# Nanobody edits at a mixed acidic and nonpolar site on an Enterococcus LytTR domain protein

The site on this LytTR family DNA-binding domain-containing protein from Enterococcus combines aspartates and glutamates with prolines, leucines, a methionine and exposed backbone. A binder has to cover the nonpolar surface while replacing the water that solvates the polar groups. Structures were computed rather than measured, as was every gain, loss or retention of binding.

Target: MKDSQTEKNQIQKVLNSCHQKTFIDRLPNQRHLSFLMGSRSIRVDISTIYFIETSPTPHKLILYGEDIMYEFYGKMDDLTDEYPELLRVHKSFLINPHQIKSIDYKSRTIIFPEEYSCNFPLVKTKLLKKMFHN

Starting nanobody (VHH): EVQLVESGGGLVQPGGSLRLSCAASGYTGNIIRVGWYRQAPGKGREFVAAIIVDVDERYADSVKGRFTISRDNSKNTVYLQMNSLRAEDTAVYYCAAIVSYSGFRAYWGQGTQVTVSS

The predicted pose of the binder on its target:
Amino acid sequence: MKDSQTEKNQIQKVLNSCHQKTFIDRLPNQRHLSFLMGSRSIRVDISTIYFIETSPTPHKLILYGEDIMYEFYGKMDDLTDEYPELLRVHKSFLINPHQIKSIDYKSRTIIFPEEYSCNFPLVKTKLLKKMFHN
Amino acid sequence: EVQLVESGGGLVQPGGSLRLSCAASGYTGNIIRVGWYRQAPGKGREFVAAIIVDVDERYADSVKGRFTISRDNSKNTVYLQMNSLRAEDTAVYYCAAIVSYSGFRAYWGQGTQVTVSS
Repeated sequence: MKDSQTEKNQIQKVLNSCHQKTFIDRLPNQRHLSFLMGSRSIRVDISTIYFIETSPTPHKLILYGEDIMYEFYGKMDDLTDEYPELLRVHKSFLINPHQIKSIDYKSRTIIFPEEYSCNFPLVKTKLLKKMFHN
Repeated sequence: EVQLVESGGGLVQPGGSLRLSCAASGYTGNIIRVGWYRQAPGKGREFVAAIIVDVDERYADSVKGRFTISRDNSKNTVYLQMNSLRAEDTAVYYCAAIVSYSGFRAYWGQGTQVTVSS
């Protein structure tokens, strides 16, 4: 009731102010992608992700990012739905468009840092050109 | 700059219906995905439904058969028809649009409260 009540009042003031400006964009921003690895809960800053691909191991995905690599149980469709910040370019690839270094349209390859790359199908060429060059 | 404004939320009894609207304004060319997400108190953001260009609509398992997403391109508006509402559907519902212009950007609305209570 002591300092906790003062903090609640300050939080409520901020919430009320944000609500009065609600017709401006108030984002439910998720900056982390989370998953379980055994008994551990792993949180990855989305900005550090290059891409996620389906693993040769059934029901697993592989996440590549800045000095990280994780393999974990998951479904690509679930991640695609949950994380609109990432772009599904292929049934097997969910990418971070912010991390793209270059796109080779002849080989249909997306190039990320640290020599990572993944392919995209022909039907995605127009989308990638609009997204990357505009 | 795209602005999204949700509307249509309110208080409804279990088994009732509501229709949410998400109106887009500003530069709305090249929207490639519009989706609905919800957040209940003390819980994380949850996917509800989405319309994706050139792909079938997608729904969370918990709402399949009860919710329908649709759009009216002439009004740049996406709708979420919610039928057979349950207490567990109580949440703030957010609209999100993914735009391909000038890179890949996600825009979010302010949210609209849906409360299912008898």

Residues are numbered sequentially along each chain, without an antibody numbering scheme. Each design was made from, and compared with, the template, meaning the best nanobody up to that point.

## CDR2 and CDR3

The first design carried E57P in CDR2, where the glutamate had no stable contact with the target. Predicted binding was greatly reduced, and the edit was dropped. The complex could not be modelled with confidence. Lost contacts cannot explain this, but proline may have distorted the backbone next to binder R58, which formed salt bridges with target D77 and D81.

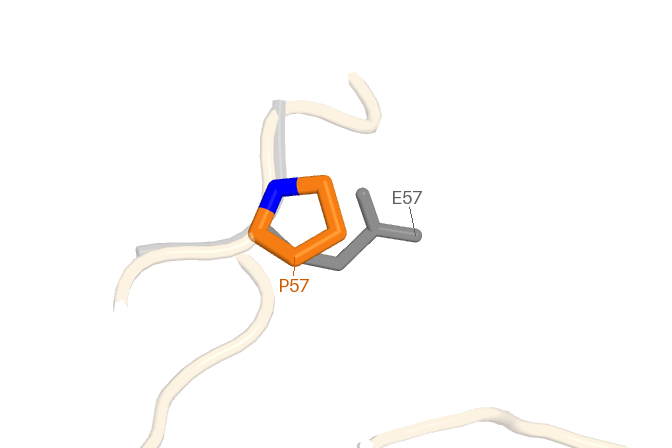
E57P, with the old side chain in gray and the new in orange; target residues, blue in the close-ups, are too distant to appear here. Only one of the repeated predictions is pictured each time, with dashes for its possible hydrogen bonds; the text follows the consensus of the predictions, so the two can differ.

Y101R replaced a CDR3 tyrosine that only grazed target N134. This design was a poorer predicted binder and was set aside. It had no reliable docked structure, and so marginal a contact offered little explanation.

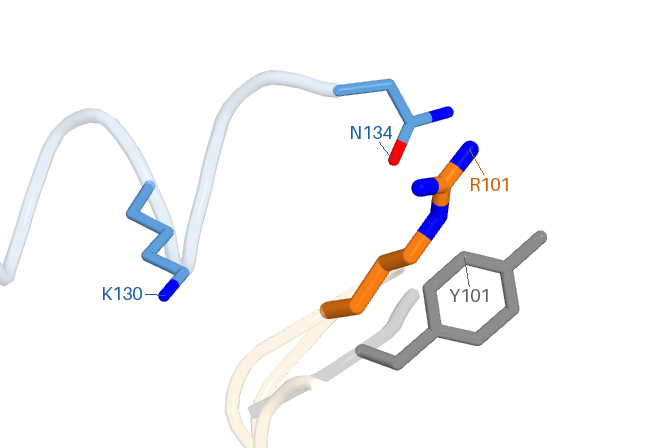
Y101R near target K130 and N134.

F104I changed a CDR3 phenylalanine that lay against target E85, L86, L87, P97 and M131. The design was predicted to bind far more weakly, so the phenylalanine stayed. No binding mode could be assigned with confidence. The shorter, branched isoleucine probably could not fill this largely nonpolar pocket as a flat ring did.

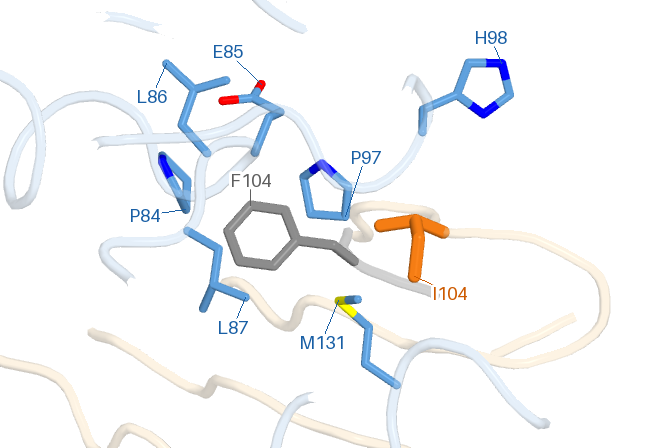
F104I among target P84, E85, L86, L87, P97, H98 and M131.

G103F placed a ring on the neighboring glycine, whose backbone was hydrogen-bonded to that of target M131. Predicted binding fell sharply, and the edit was discarded. The placement of the nanobody became uncertain. A side chain here may have crowded the target or disfavored a loop conformation accessible to glycine.

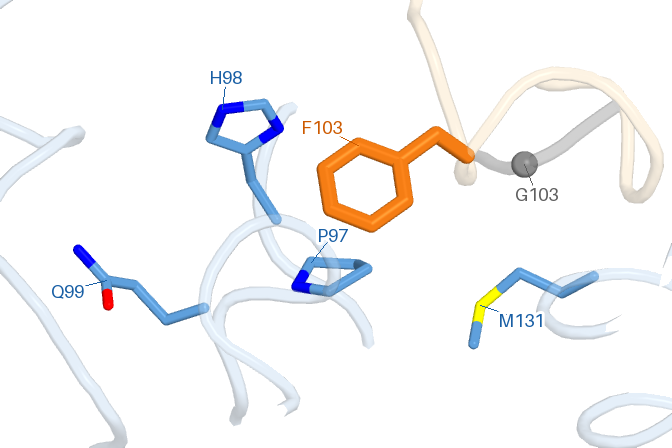
G103F, laid onto the template's pose, near target P97, H98, Q99 and M131.

## CDR3 between target P84 and N134

I98V removed one carbon from a CDR3 residue resting on target P84. The design was predicted to bind much more tightly and became the template. Valine still touched P84, while binder R33 gained packing on P84 and binder Y37 on target E82. R33 lost its salt bridge to target D81, and binder R58 its packing on target D77. The smaller residue may have let the surfaces settle together differently, although these exchanges did not clearly account for so large a gain.

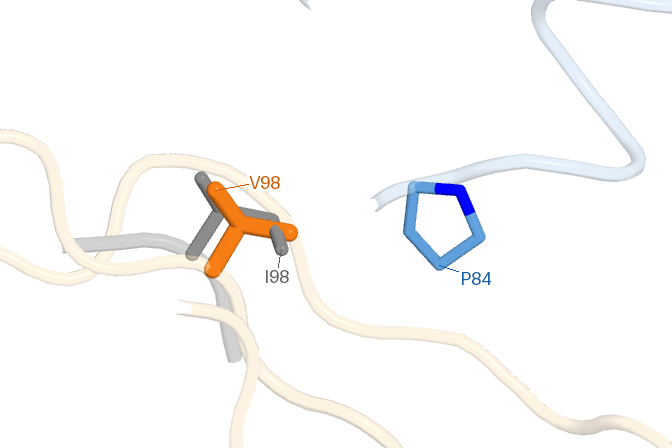
I98V beside target P84.

F104Y added a hydroxyl to the ring in the pocket lined by target E85, L86, L87, P97 and M131. Predicted binding was improved, and this design, carrying I98V/F104Y, took over as the template. Tyrosine kept most of the packing and a backbone hydrogen bond to target H98, and added hydrogen bonds to the backbone of target P84 and L86. Target K130 exchanged a hydrogen bond with binder N30 for a backbone one with binder S102, which also packed on target N134. The hydroxyl probably satisfied polar groups that phenylalanine had left unpaired.

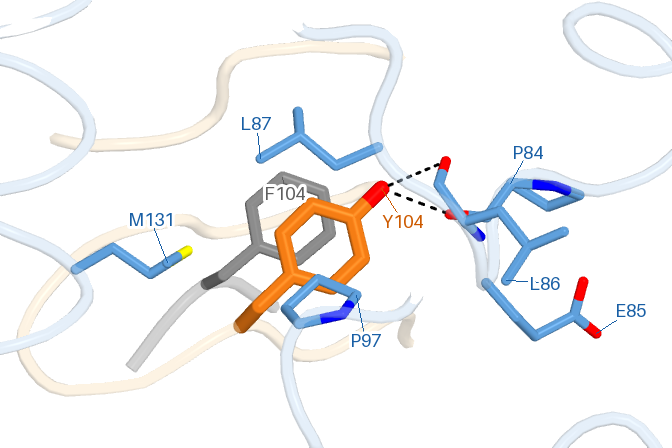
F104Y with target P84, E85, L86, L87, P97 and M131.

V98A/Y101R/S102R altered the valine on target P84, the tyrosine now resting on target N134, and the serine contacting target K130 and N134. The result was a poorer predicted binder, and the template was retained. A98 and R101 hardly reached P84 and N134, respectively, and the backbone bond from R102 went to N134 instead of K130. Binder A106 gained contact with target P84 and E85, but binder R45 lost its packing on target Q30 and its salt bridge to E85. Alanine may have been too small, though Y101R had already lowered predicted binding alone.

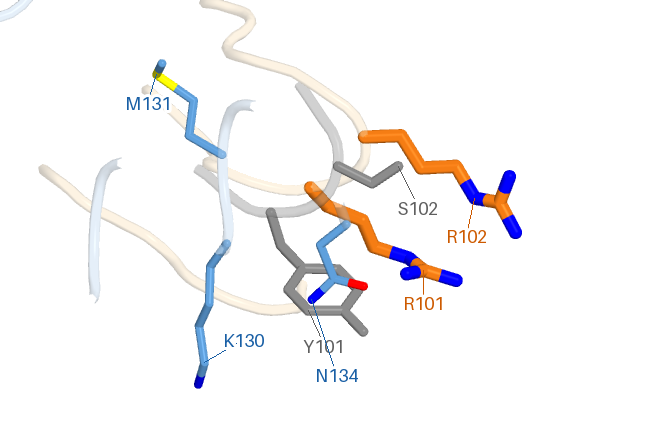
The Y101R and S102R edits near target K130, M131 and N134.

Y104Q exchanged the pocket tyrosine, with its hydrogen bonds to target P84 and L86, for glutamine. Predicted binding was much reduced, and the edit went no further. Modelling gave no dependable complex. Glutamine can form hydrogen bonds but presumably could not replace the ring against target L87, P97 and M131.

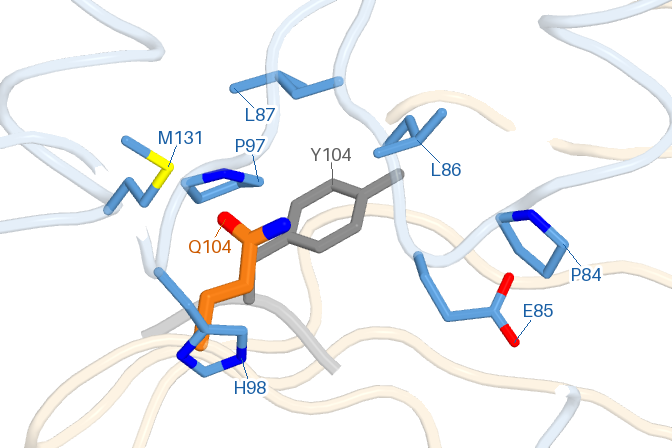
Y104Q among target P84, E85, L86, L87, P97, H98 and M131.

S102R was then made alone, at the serine that packed on target N134 and shared a backbone hydrogen bond with target K130. Predicted binding was essentially unchanged, as was the template. Arginine kept both contacts. A bond between backbones needs no particular side chain, which probably explained the tolerance.

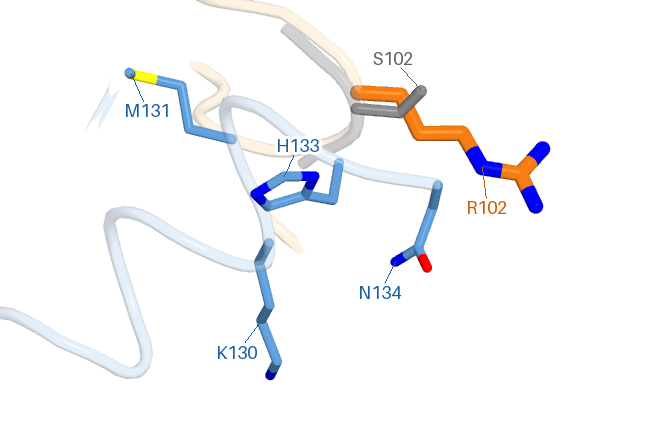
S102R beside target K130, M131, H133 and N134.

## CDR1 and CDR2 at the acidic helix, together with CDR3

R33L/R58Q/Y101H changed one residue in each CDR. Binder R33 had hydrogen-bonded to the backbone of target T80 and D81 and packed on P84, binder R58 had formed a salt bridge with D81, and binder Y101 had touched target N134. The design was predicted to bind far more weakly and was abandoned. Its docking was unresolved. Removing two positive charges opposite an acidic helix was a plausible cause, but none of these edits was tested alone.

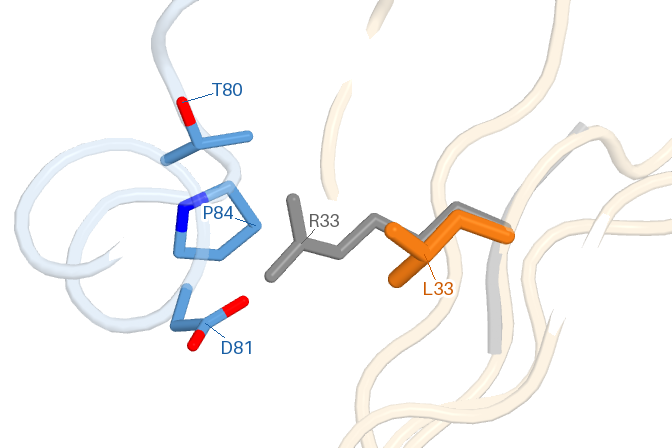
The R33L edit, laid onto the template's pose, near target T80, D81 and P84.

R58T/S100L/Y104V replaced the arginine paired with target D81, a serine that brushed target L127, K130 and M131, and the pocket tyrosine. A much poorer predicted binder resulted, and the template stood. No trustworthy structure emerged. Losing the ring was a likely contributor, given F104I and Y104Q, although the salt bridge was removed at the same time.

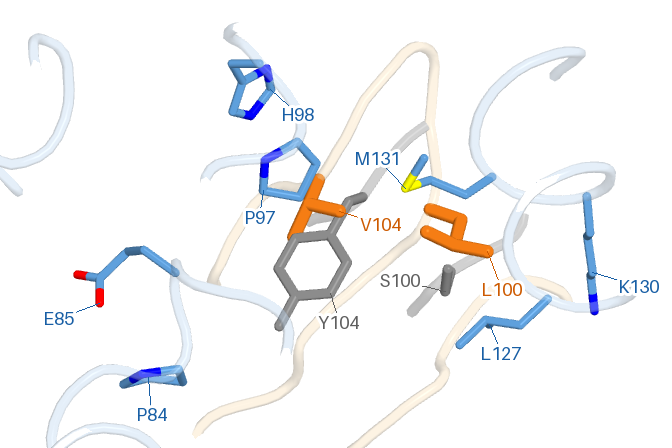
The Y104V and S100L edits with target P84, E85, P97, H98, L127, K130 and M131.

R33G/S102N/G103A changed the arginine contacting target T80, D81 and P84, along with the two residues bonded to the backbone of target K130 and M131. Predicted binding dropped steeply, and none of the edits was kept. The binding mode was again uncertain. Either the missing arginine or the added methyl at position 103 could have been responsible, and the effect of S102N could not be separated from theirs.

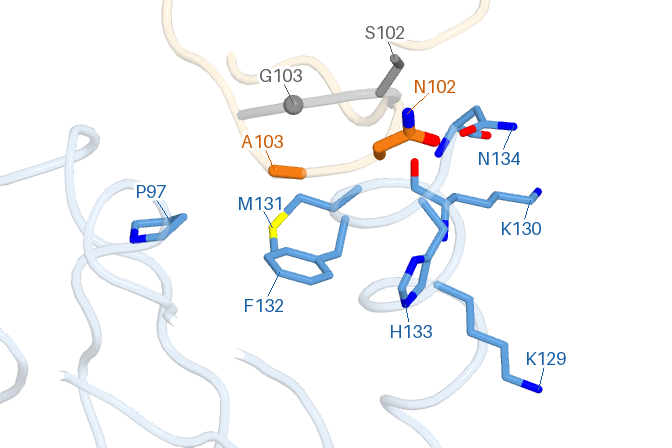
The S102N and G103A edits, laid onto the template's pose, near target P97 and residues K129 to N134.

## CDR3 at the C-terminal helix and the adjoining pocket

S100L on its own enlarged the serine that lightly touched target L127, K130 and M131. The design was predicted to bind about as tightly as the template, which remained in place. Leucine packed on all three residues, and binder N30 regained its hydrogen bond to K130. However, binder Y101 and S102 lost their packing on target N134, and S102 its backbone bond to K130. The gains and losses apparently cancelled.

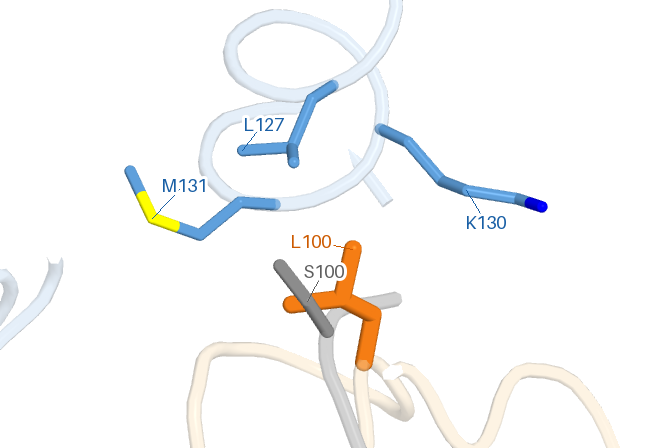
S100L against target L127, K130 and M131.

G103R put a long, charged side chain on the glycine bonded to the backbone of target M131. Predicted binding was severely reduced, so glycine was retained. Arginine made no lasting target contact, and both the binder S102 bond to target K130 and the binder Y101 contact with target N134 disappeared. As with G103F, a bulky residue seemed incompatible with the close approach of the two backbones.

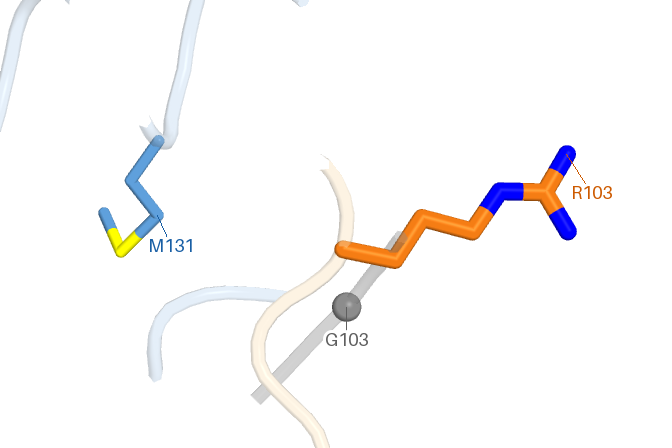
G103R beside target M131.

Y104D introduced a carboxylate in place of the ring that reached target P84, E85, L86, L87, P97 and M131. This was a far poorer predicted binder and was not carried forward. Aspartate touched only target P97 and H98, hydrogen-bonding to the latter. Binder A106 gained packing on P84, but the salt bridge from binder R45 to E85 was lost, as were the target contacts of binder S102. The short side chain probably left the pocket unfilled while bringing negative charge near E85.

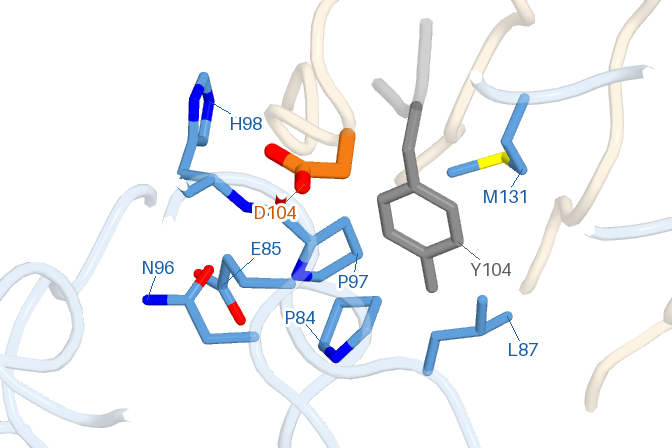
Y104D among target P84, E85, L87, N96, P97, H98 and M131.

S100G removed the small side chain that skimmed target L127, K130 and M131. The design was predicted to bind more weakly, and serine stayed. The faint contacts persisted, but binder S102 no longer packed on target N134. Since leucine was tolerated here, glycine may have made the loop too flexible.

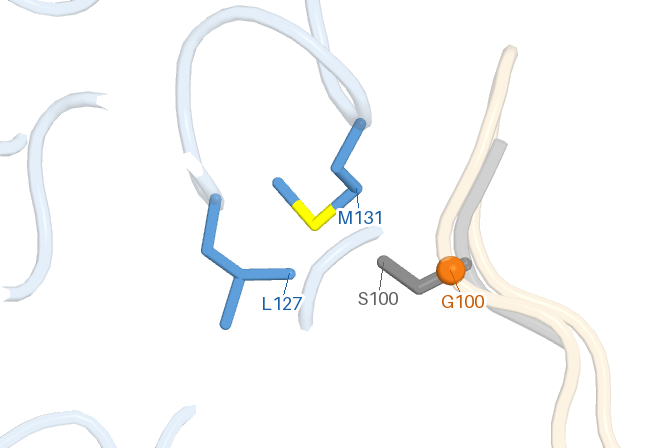
S100G near target L127 and M131.

Y104N substituted a small neutral amide for the tyrosine that packed in the pocket and bonded to target P84 and L86. Predicted binding was greatly reduced, leaving the template as it was. The nanobody could not be placed reliably. Because asparagine is uncharged, the result suggested that ring loss, and not just charge, had also mattered in Y104D.

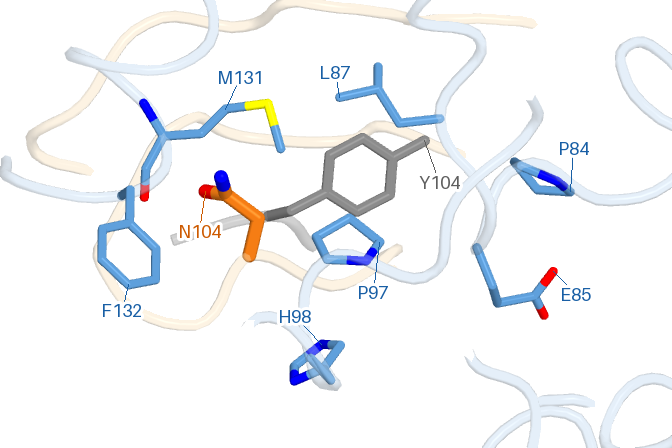
Y104N among target P84, E85, L87, P97, H98, M131 and F132.

## The edges of the interface in CDR2 and CDR3

V55E/S102R/A106V combined edits at V55 in CDR2 and A106 in CDR3, neither in stable contact with the target, with one at the serine touching target K130 and N134. The design was predicted to bind more tightly and became the template. V106 packed on target P84 and E85, E55 just reached target K124, and R102 kept the serine's contacts. Binder R58 regained packing and a salt bridge with target D77, whereas binder V98 lost contact with P84 and binder Y101 with N134. S102R had been neutral alone, so added packing by V106 or weak attraction between E55 and K124 may have helped, but neither was isolated.

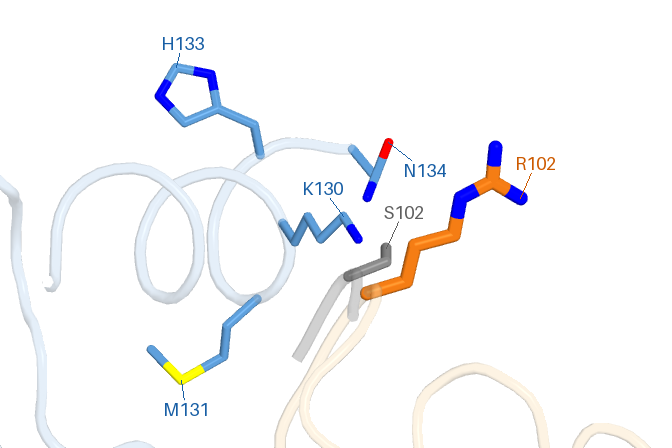
The S102R edit of this design beside target K130, M131, H133 and N134.

## What the predictions favored at this site

The best design overall carried V55E/I98V/S102R/F104Y/A106V. It had a confidently modelled interface and was a far better predicted binder than the starting nanobody.

Final nanobody: EVQLVESGGGLVQPGGSLRLSCAASGYTGNIIRVGWYRQAPGKGREFVAAIIVDEDERYADSVKGRFTISRDNSKNTVYLQMNSLRAEDTAVYYCAAVVSYRGYRVYWGQGTQVTVSS

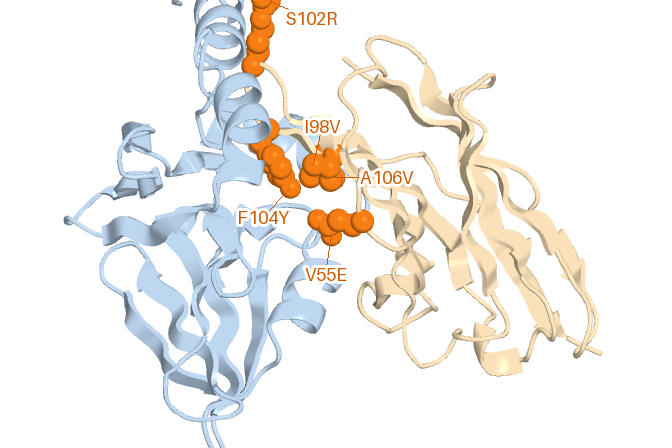
The final complex, with the target in pale blue, the binder in pale orange and the side chains that differ from the start as orange spheres.

The predictions favored an aromatic ring at binder position 104, preferably tyrosine, which both covered target L87, P97 and M131 and bonded to the backbone of P84 and L86. They also favored glycine at 103, against the backbone of target M131. Near target P84, valine was preferred to isoleucine at 98, and the best design added valine at 106. Position 102 accepted serine or arginine, and 100 accepted serine or leucine.

The target's acidic stretch from D77 to E85 was met by binder R33, R45 and R58, supported by Y37 and F47. Keeping these arginines appeared prudent, although R33 and R58 were replaced only alongside other edits and R45 was never varied. Binder I32 on target L127, Y94 on P28, and W108 on L27, P28 and P84 supplied further packing, also untested.

The predictions argued against nonaromatic residues at 104, added side chains at 103, proline at 57, glycine at 100 and arginine at 101.